# Substitutions in an antibody Fv directed at a phage protein

The surface of the phage protein covered by this antibody Fv had two parts. One was a helical face where leucines and aromatic residues lay among charged side chains, and the other was a C-terminal tail rich in charged residues. In the starting design, the heavy chain lay across the helices, mainly through CDR-H2, while CDR-H3 and the light chain met the tail.

Target sequence: MTKFSLIPNPTFSATASIPRAGAEDGKLTFTFRHKTLEELRAMDERLQKAAEGKKAIVEPQADYLMEIVEGWALPDEFTRDNVIVLLQNYPRAFDSIGLAYTKELMGMREKN

Starting Fv: VH: QITLKESGPTLVKPTQTLTLTCTFSGFSISDPGEEASWIRQPPGKALEWLASIHWLSFKEYNPSLKSRLTVTKDTSKNQVVLTMTNMDPVDTATYYCARQVEGYFDYWGQGTLVTVSS VL: DIQMTQSPSSLSTSVGDRVTITCRASQDIDDDLAWYQQKPGKAPKLLIYDATSLFSGVASRFSGSGSGTDFTFTISSLQPEDVATYFCQQYDSTPYTFGQGTKLEIK

Backbone model:
Amino acid sequence: MTKFSLIPNPTFSATASIPRAGAEDGKLTFTFRHKTLEELRAMDERLQKAAEGKKAIVEPQADYLMEIVEGWALPDEFTRDNVIVLLQNYPRAFDSIGLAYTKELMGMREKN
Amino acid sequence: QITLKESGPTLVKPTQTLTLTCTFSGFSISDPGEEASWIRQPPGKALEWLASIHWLSFKEYNPSLKSRLTVTKDTSKNQVVLTMTNMDPVDTATYYCARQVEGYFDYWGQGTLVTVSS
Amino acid sequence: DIQMTQSPSSLSTSVGDRVTITCRASQDIDDDLAWYQQKPGKAPKLLIYDATSLFSGVASRFSGSGSGTDFTFTISSLQPEDVATYFCQQYDSTPYTFGQGTKLEIK
């Protein structure tokens, strides 16, 4: 156990439950990058502006994920192209990954 | 000081898409830690949670309705928008937006009654 | 989904009486339970969160107790302005679910 530091560890892990058509949620563990609240607010504003008035927002979402994710527990290489493949195949994945990220970052751990 | 207000149509025909907007005052929906939700109440019946949206725009949906629901956020207007497709008379209810704290709701809008009929 | 069952469904009692309403969850929800008051034509108002914590500005005659699956809401001395329907709500897991409500009236 490391002692408390003003500067947090640069990464942490959390698992997302990703909805799948006709099946139970898939569990996928990510290695996330720590971001400050100021950085996260700025990133959210950029995503909203990039998605404004658009129906297809997969590329802006992938860019967001590349900023907060360092890696994943899949045999596939973690790349922007493969993130896009995930988002195209699992329309609710972006939100599920983001929920897992924010719950761990904000210290709102699941009781169960 | 904190207020939420729902706006949108009060009458919708079966199969049409409902779009409701919630406008927030007294806080920004993008302030760290803020969450908002949509909840509905059919006349004389229990409340039903529909969806939530986080300050970072991540979303969560009631599984029973997830294919029909979309929630989005417009930070510049301090608004959240609910879209519900394929409306049916059983969806007649008062629709509320509320501020969410860890899953409970501390401030509610006044609600808007949406009637679905031919 | 976690089912929330309230008892009684309605209650008629006198000003000054102690009122007790119960809520039972279909599975252990720890203390992730809230109580709401809803007056006719109005939105619900939060009274109690985390099963026992009084929300800011709520009168001290309101209280909550319990954990796990069995929860109790109490009004120590009923006032005329307490005529309303009261709901419990669990937030241990999604979908968040509400009890069917208890309608409270004064004789």

All structures and outcomes here were computed rather than measured, and real binding may differ. Binder residues are marked heavy or light, and numbering runs sequentially along each chain instead of following an antibody scheme. Each variant was compared with the baseline, meaning the best design up to that point.

1. Heavy F58N made the Fv far less likely to bind, by the model. The phenylalanine in CDR-H2 had rested against target Y64, F94, G98, L99 and T102, a largely hydrophobic patch on the helices. With asparagine, the Fv could not be placed reliably on the target, probably because a small polar amide was a poor replacement for a ring on that surface.

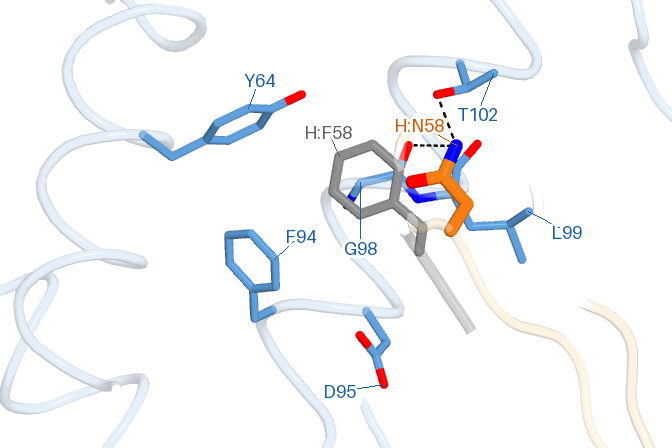
Heavy F58N beside target Y64, F94, G98, L99 and T102, with the old side chain in gray, the new one in orange and target residues in blue. In every panel, a dashed line is a polar contact in that particular model; the description keeps to bonds found in a majority of the models.

2. Light D32F raised computed binding sharply and entered the baseline. The aspartate in CDR-L1 had formed a salt bridge with target K111, whereas the phenylalanine lay against both R109 and K111. Light D31 gained a salt bridge to target R109, and heavy E102 and light Y91 gained backbone hydrogen bonds with target K111. An aromatic face can support the long side chains of arginine and lysine, which may have settled the tail among these partners.

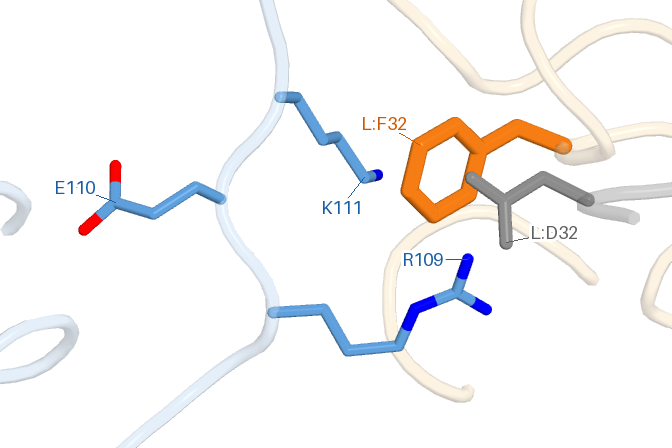
Light D32F with target R109, E110 and K111.

3. Heavy F58Y ranked better and was carried forward. The ring stayed on the hydrophobic patch, trading contact with target T102 for D95, and the tyrosine formed a hydrogen bond to target Y64. Elsewhere, heavy H54 came against target L99, and heavy T75 lost a hydrogen bond to target Q48. The hydroxyl plausibly helped by adding a polar link while preserving the aromatic packing.

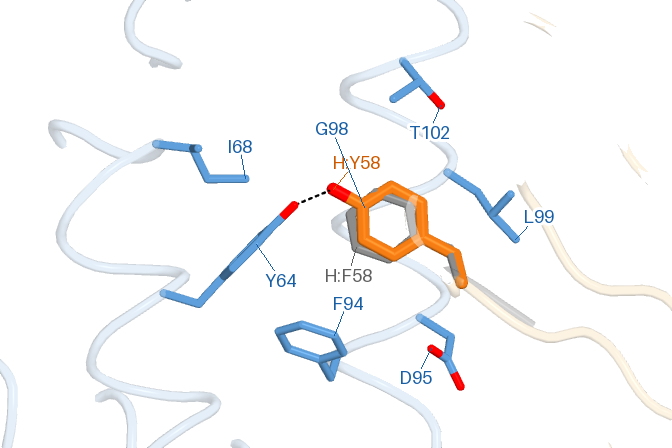
Heavy F58Y among target Y64, I68, F94, D95, L99 and T102.

4. With light D31W, computed binding went down. The salt bridge from this CDR-L1 aspartate to target R109 disappeared, and the tryptophan found no lasting partner. Light D28 and light D92 picked up contacts with target K111, but heavy E102 let go of target M108 and K111, and heavy Y58 of target D95. Charge pairing seemed more useful here than aromatic bulk, so the aspartate stayed.

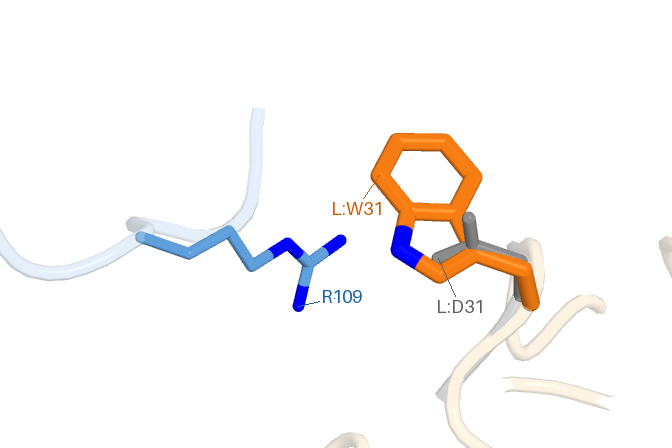
Light D31W next to target R109.

5. Light Y91F was predicted to be harmless, ranking about level with the baseline, and was not adopted. This CDR-L3 residue made a backbone hydrogen bond with target K111 whichever ring it carried. That bond did not require the tyrosine hydroxyl, which probably explains why its removal mattered so little.

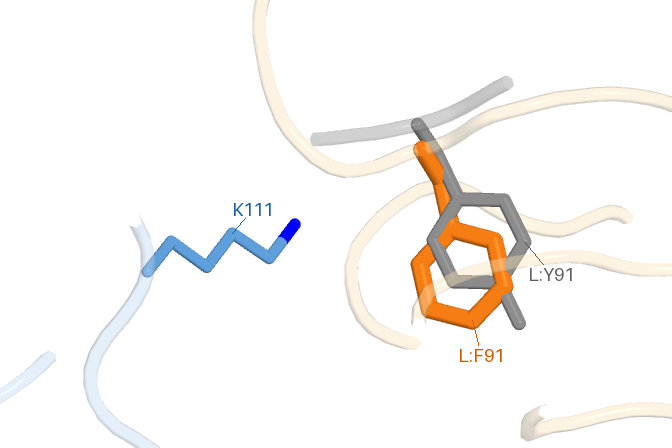
Light Y91F alongside target K111.

6. The calculation strongly disfavored heavy P32I/Y58F/E102N. Heavy I32 still touched target L37, and heavy N102 kept the glutamate's contacts with target M108 and K111. Heavy F58 gave up the hydrogen bond to target Y64 while regaining T102, and heavy D31 lost its salt bridge to target R41. Undoing the gain of variant 3 probably contributed, but the shares of the three substitutions could not be separated.

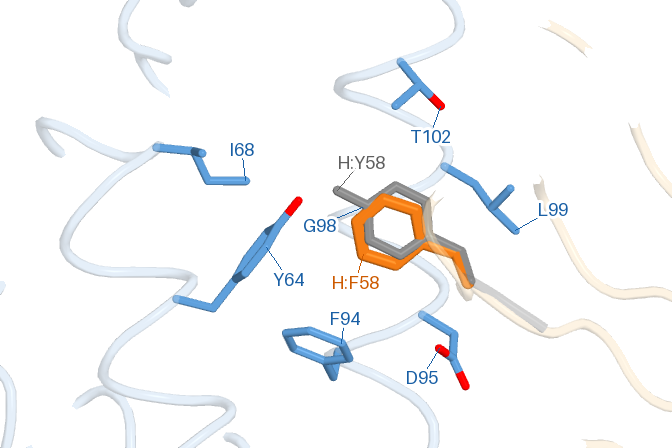
The heavy Y58F substitution with target Y64, F94, D95, L99 and T102.

7. Heavy S57D ranked far worse than the baseline. The serine in CDR-H2 had made hydrogen bonds to target D44 and Q48, and the variant yielded no trustworthy model of the complex. An aspartate in the same place would have set one negative charge beside another, making repulsion from target D44 a likely cause.

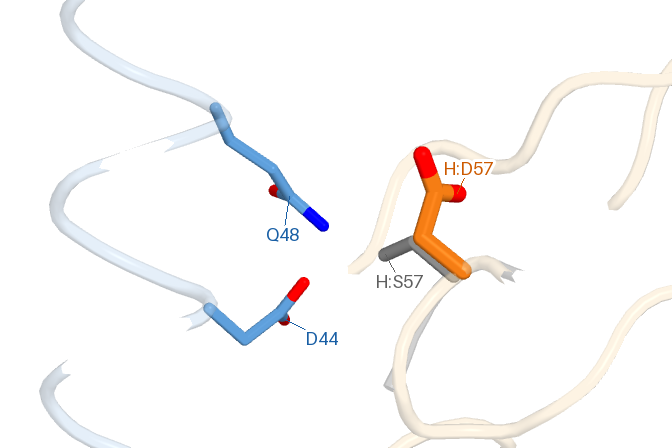
Heavy S57D near target D44 and Q48.

8. Light F32D, a return to the starting residue, sent computed binding steeply down. The aspartate recovered its salt bridge with target K111, and light D50 also paired with that lysine. However, the ring's packing was gone, light D31 and light D50 both lost their salt bridges to target R109, and heavy E102 lost its backbone hydrogen bond with target K111. As in variant 2, the ring appeared to organize the tail better than another acid did.

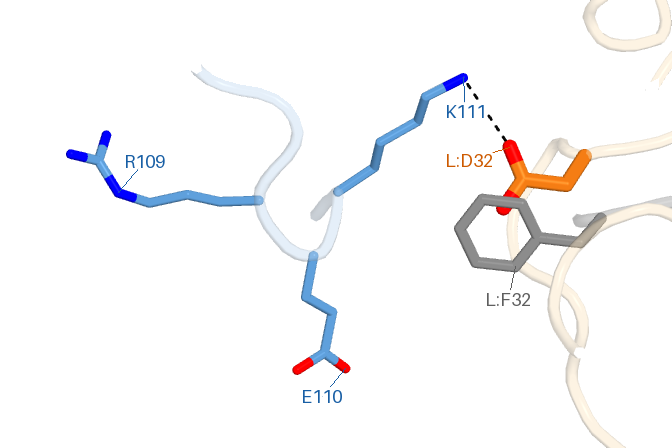
Light F32D beside target R109, E110 and K111.

9. Heavy W55Y was predicted to be very harmful. The tryptophan in CDR-H2 had leaned on target L37 and R41, and with tyrosine the model found no convincing placement for the Fv. Although both residues are aromatic, the broader indole may have been needed to span the leucine and the arginine's side chain.

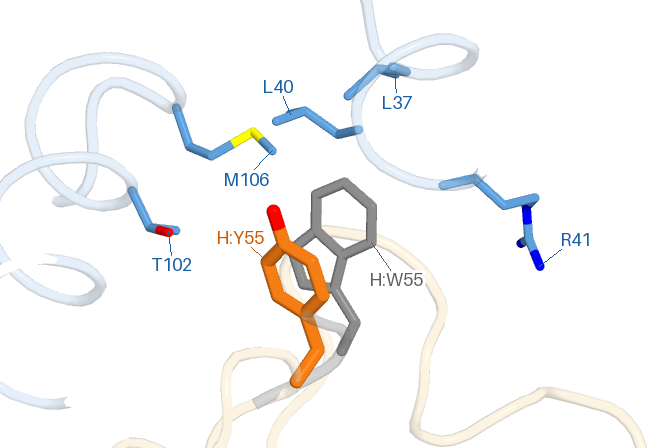
Heavy W55Y with target L37, L40, R41, T102 and M106.

10. Heavy E60Q/Y61F together with light D30L was favored by the calculation and became the baseline. In CDR-H2, heavy Q60 kept the contact with target L99, and heavy F61 settled against target R92, which the tyrosine had only grazed. In CDR-L1, light L30 reached target N112, where the aspartate had lacked a stable contact. Light D28 also gained a backbone hydrogen bond with target N112, and light F32 extended onto target E110. Reduced charge and closer packing may both have helped, but none of the substitutions was tested alone.

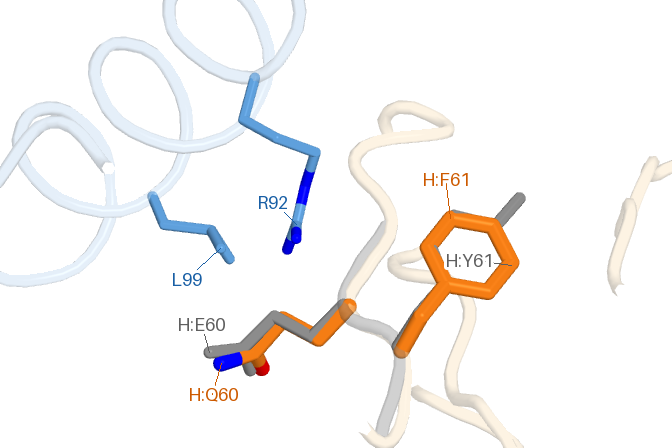
Heavy E60Q/Y61F beside target R92 and L99.

11. Heavy P32W/L56H/Y58N left the Fv much less likely to bind, by the model. The replaced residues had covered target L37, L40 and the patch around F94, respectively, and no dependable binding arrangement emerged without them. Asparagine at heavy 58 had already been damaging in variant 1, so this result said little about the bulky tryptophan or the more polar histidine individually.

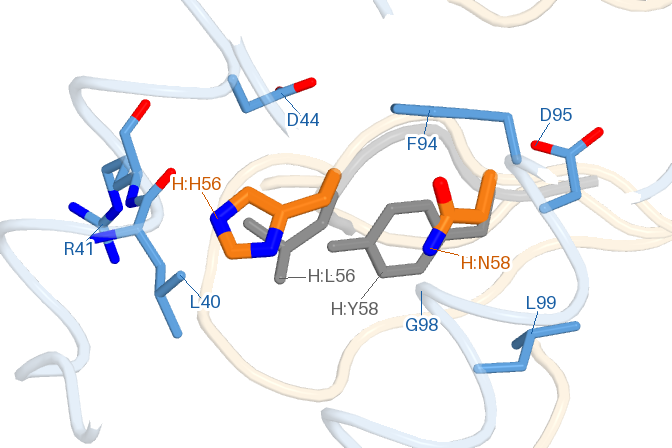
Heavy L56H/Y58N overlaid on the baseline pose, with target L40, R41, D44, F94, D95 and L99.

12. Computed binding fell a long way with heavy P32Q. The proline in CDR-H1 had sat against target L37, while the glutamine variant could not be positioned with any certainty. Proline offers a compact nonpolar surface and restricts the backbone, and the flexible, polar glutamine may have cost the loop either property.

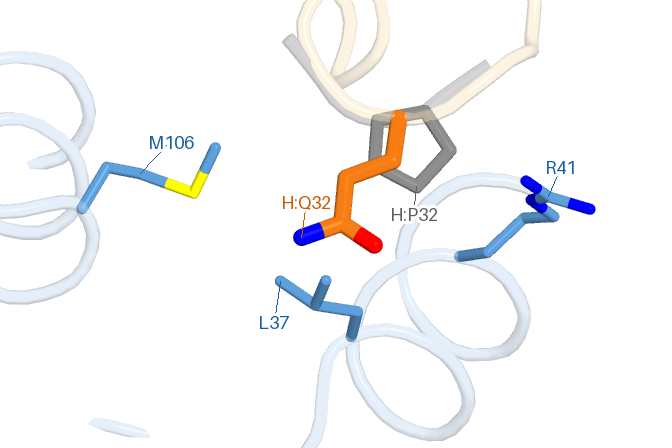
Heavy P32Q overlaid on the baseline pose, with target L37, R41 and M106.

13. Light D92I ranked worse. The aspartate in CDR-L3 had touched target N112 and formed a hydrogen bond to its backbone. Isoleucine, whose side chain cannot make that bond, lay against target K111 instead. Light D28 and light L30 also lost target N112, and light F32 lost target E110, suggesting that the aspartate had helped hold the end of the tail in place.

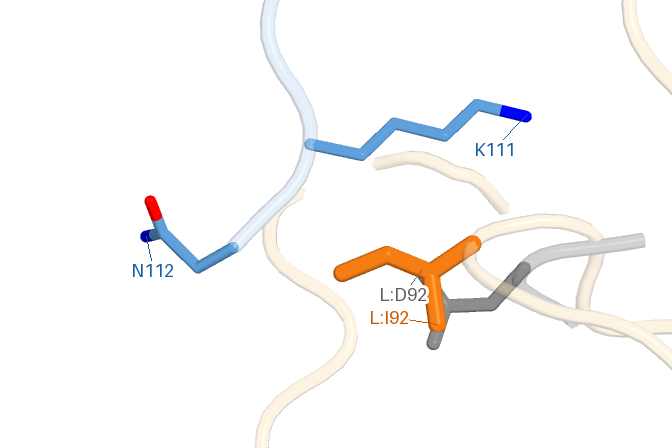
Light D92I near target K111 and N112.

14. Heavy S30D/Y58F combined with light F32D was heavily disfavored by the calculation. Heavy D30 kept the backbone hydrogen bond with target R41 and added a salt bridge to it, but sat close to the like charge of target D44. Heavy F58 lacked the hydrogen bond to target Y64, and light D32 only brushed target K111. Heavy W55 gained target M106, but it and heavy D31 lost their contacts with target R41, and heavy E102 lost target M108. Variants 3 and 8 suggested that the two reversions could account for the drop, leaving the effect of heavy S30D unknown.

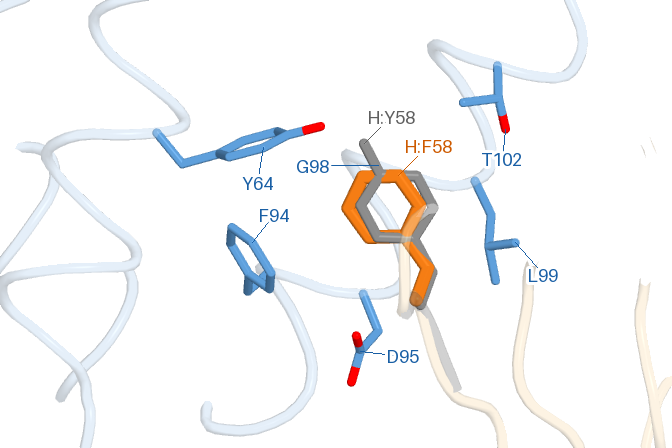
The heavy Y58F substitution among target Y64, F94, D95, G98, L99 and T102.

15. Light D50L lowered computed binding greatly. The aspartate in CDR-L2 had formed a salt bridge with target R109, whereas the leucine made no persistent contact. Heavy E102 lost its backbone hydrogen bond with target K111, and light D28 and light L30 parted from target N112. Removing this charge pair apparently loosened the tail well beyond the arginine.

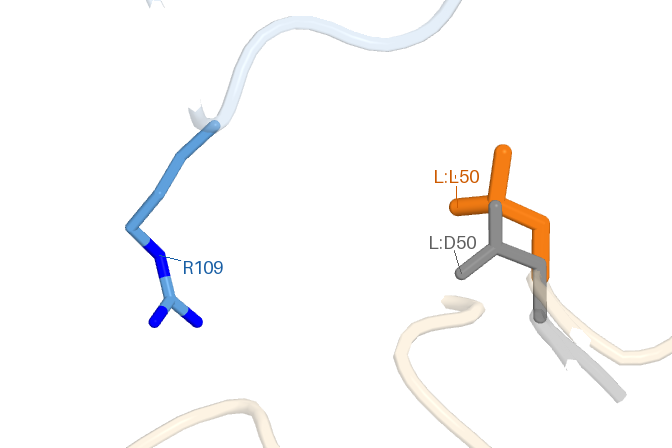
Light D50L next to target R109.

16. Light D50Q ranked far below the baseline. Glutamine, polar but uncharged, made only glancing contact with target R109 in place of the salt bridge. Heavy E102 lost target M108 and K111, and light D28 lost target N112. Taken with the leucine result, this pointed to a need for negative charge at light 50, although side-chain size may also have mattered.

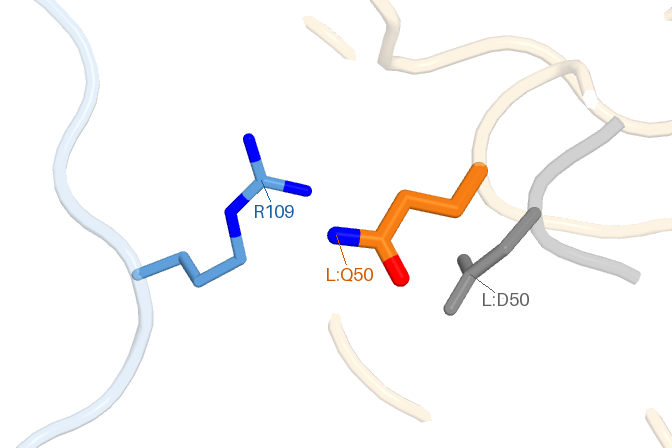
Light D50Q with target R109.

17. Heavy Y58L was predicted to be harmful. Leucine maintained the packing against target F94, G98 and L99, but no longer reached Y64 or D95. A nonpolar side chain thus seemed sufficient to occupy the patch, as asparagine had not been, while tyrosine covered more of it and supplied a hydrogen bond.

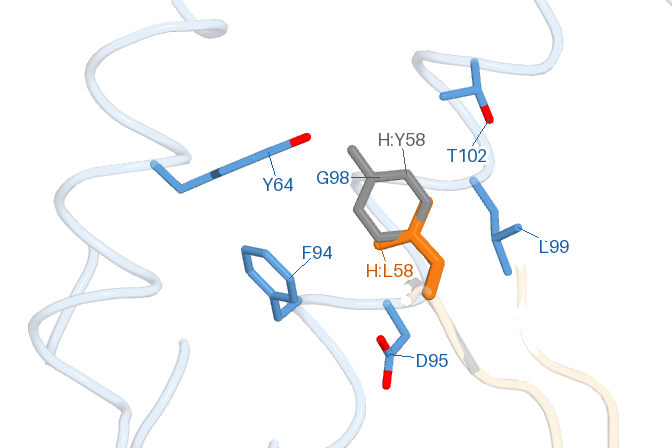
Heavy Y58L beside target Y64, F94, D95, G98 and L99.

18. With heavy K59Y, the Fv was less likely to bind, by the model. The lysine in CDR-H2 had made a backbone hydrogen bond with target D95, and the tyrosine kept it and added another with target R92. These contacts did not explain the decline. The lysine had formed a salt bridge with target D95 in the starting design, so the loss of positive charge near that acid was one possible cause.

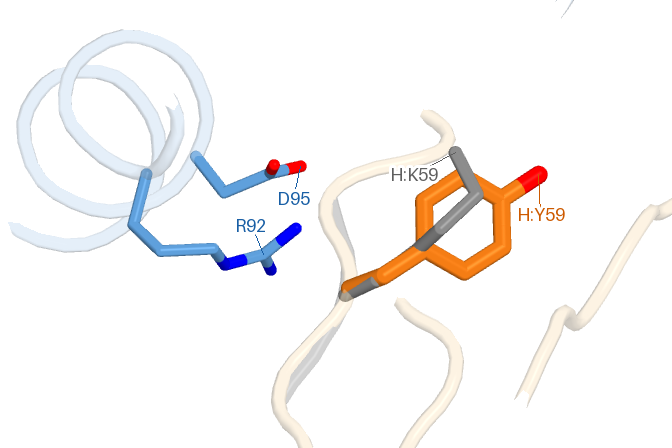
Heavy K59Y near target R92 and D95.

The best design overall was variant 10, which carried heavy F58Y/E60Q/Y61F and light D30L/D32F. It ranked far better than the starting Fv, and its interface was predicted with confidence.

Final Fv: VH: QITLKESGPTLVKPTQTLTLTCTFSGFSISDPGEEASWIRQPPGKALEWLASIHWLSYKQFNPSLKSRLTVTKDTSKNQVVLTMTNMDPVDTATYYCARQVEGYFDYWGQGTLVTVSS VL: DIQMTQSPSSLSTSVGDRVTITCRASQDILDFLAWYQQKPGKAPKLLIYDATSLFSGVASRFSGSGSGTDFTFTISSLQPEDVATYFCQQYDSTPYTFGQGTKLEIK

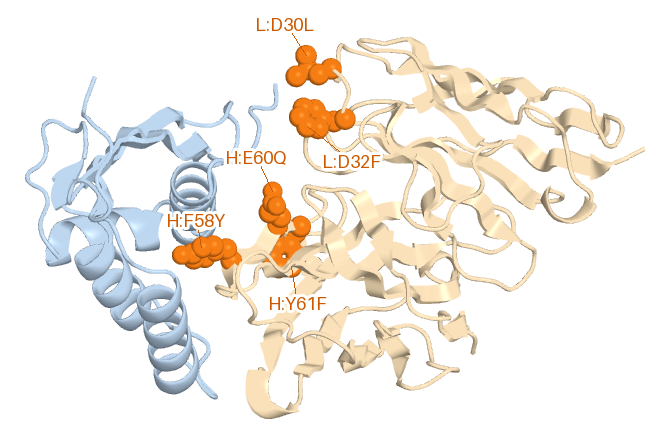
The whole final complex, with the target in pale blue, the binder in pale orange and side chains that differ from the start as orange spheres.

On the helical face, the predictions favored an interface carried by CDR-H2 with support from CDR-H1. Heavy 58 did best as a tyrosine that covered the patch around target F94 and L99 and bonded to Y64. Phenylalanine and leucine were poorer there, and asparagine much poorer. The model also preferred tryptophan at heavy 55 against target L37 and R41, proline at heavy 32 against target L37, a small neutral serine at heavy 57 beside target D44 and Q48, and lysine at heavy 59. Heavy Q60, heavy F61 and light L30 were favored as a set.

Along the tail, the predictions favored an aromatic ring at light 32 with acidic residues around it: light D31 and light D50 for target R109, and light D92 for the backbone of target N112. The substitutions to avoid, by the same calculations, were those that replaced these aspartates with neutral residues, put an acid at heavy 57, or exchanged the nonpolar residues on the helices for smaller rings or polar amides.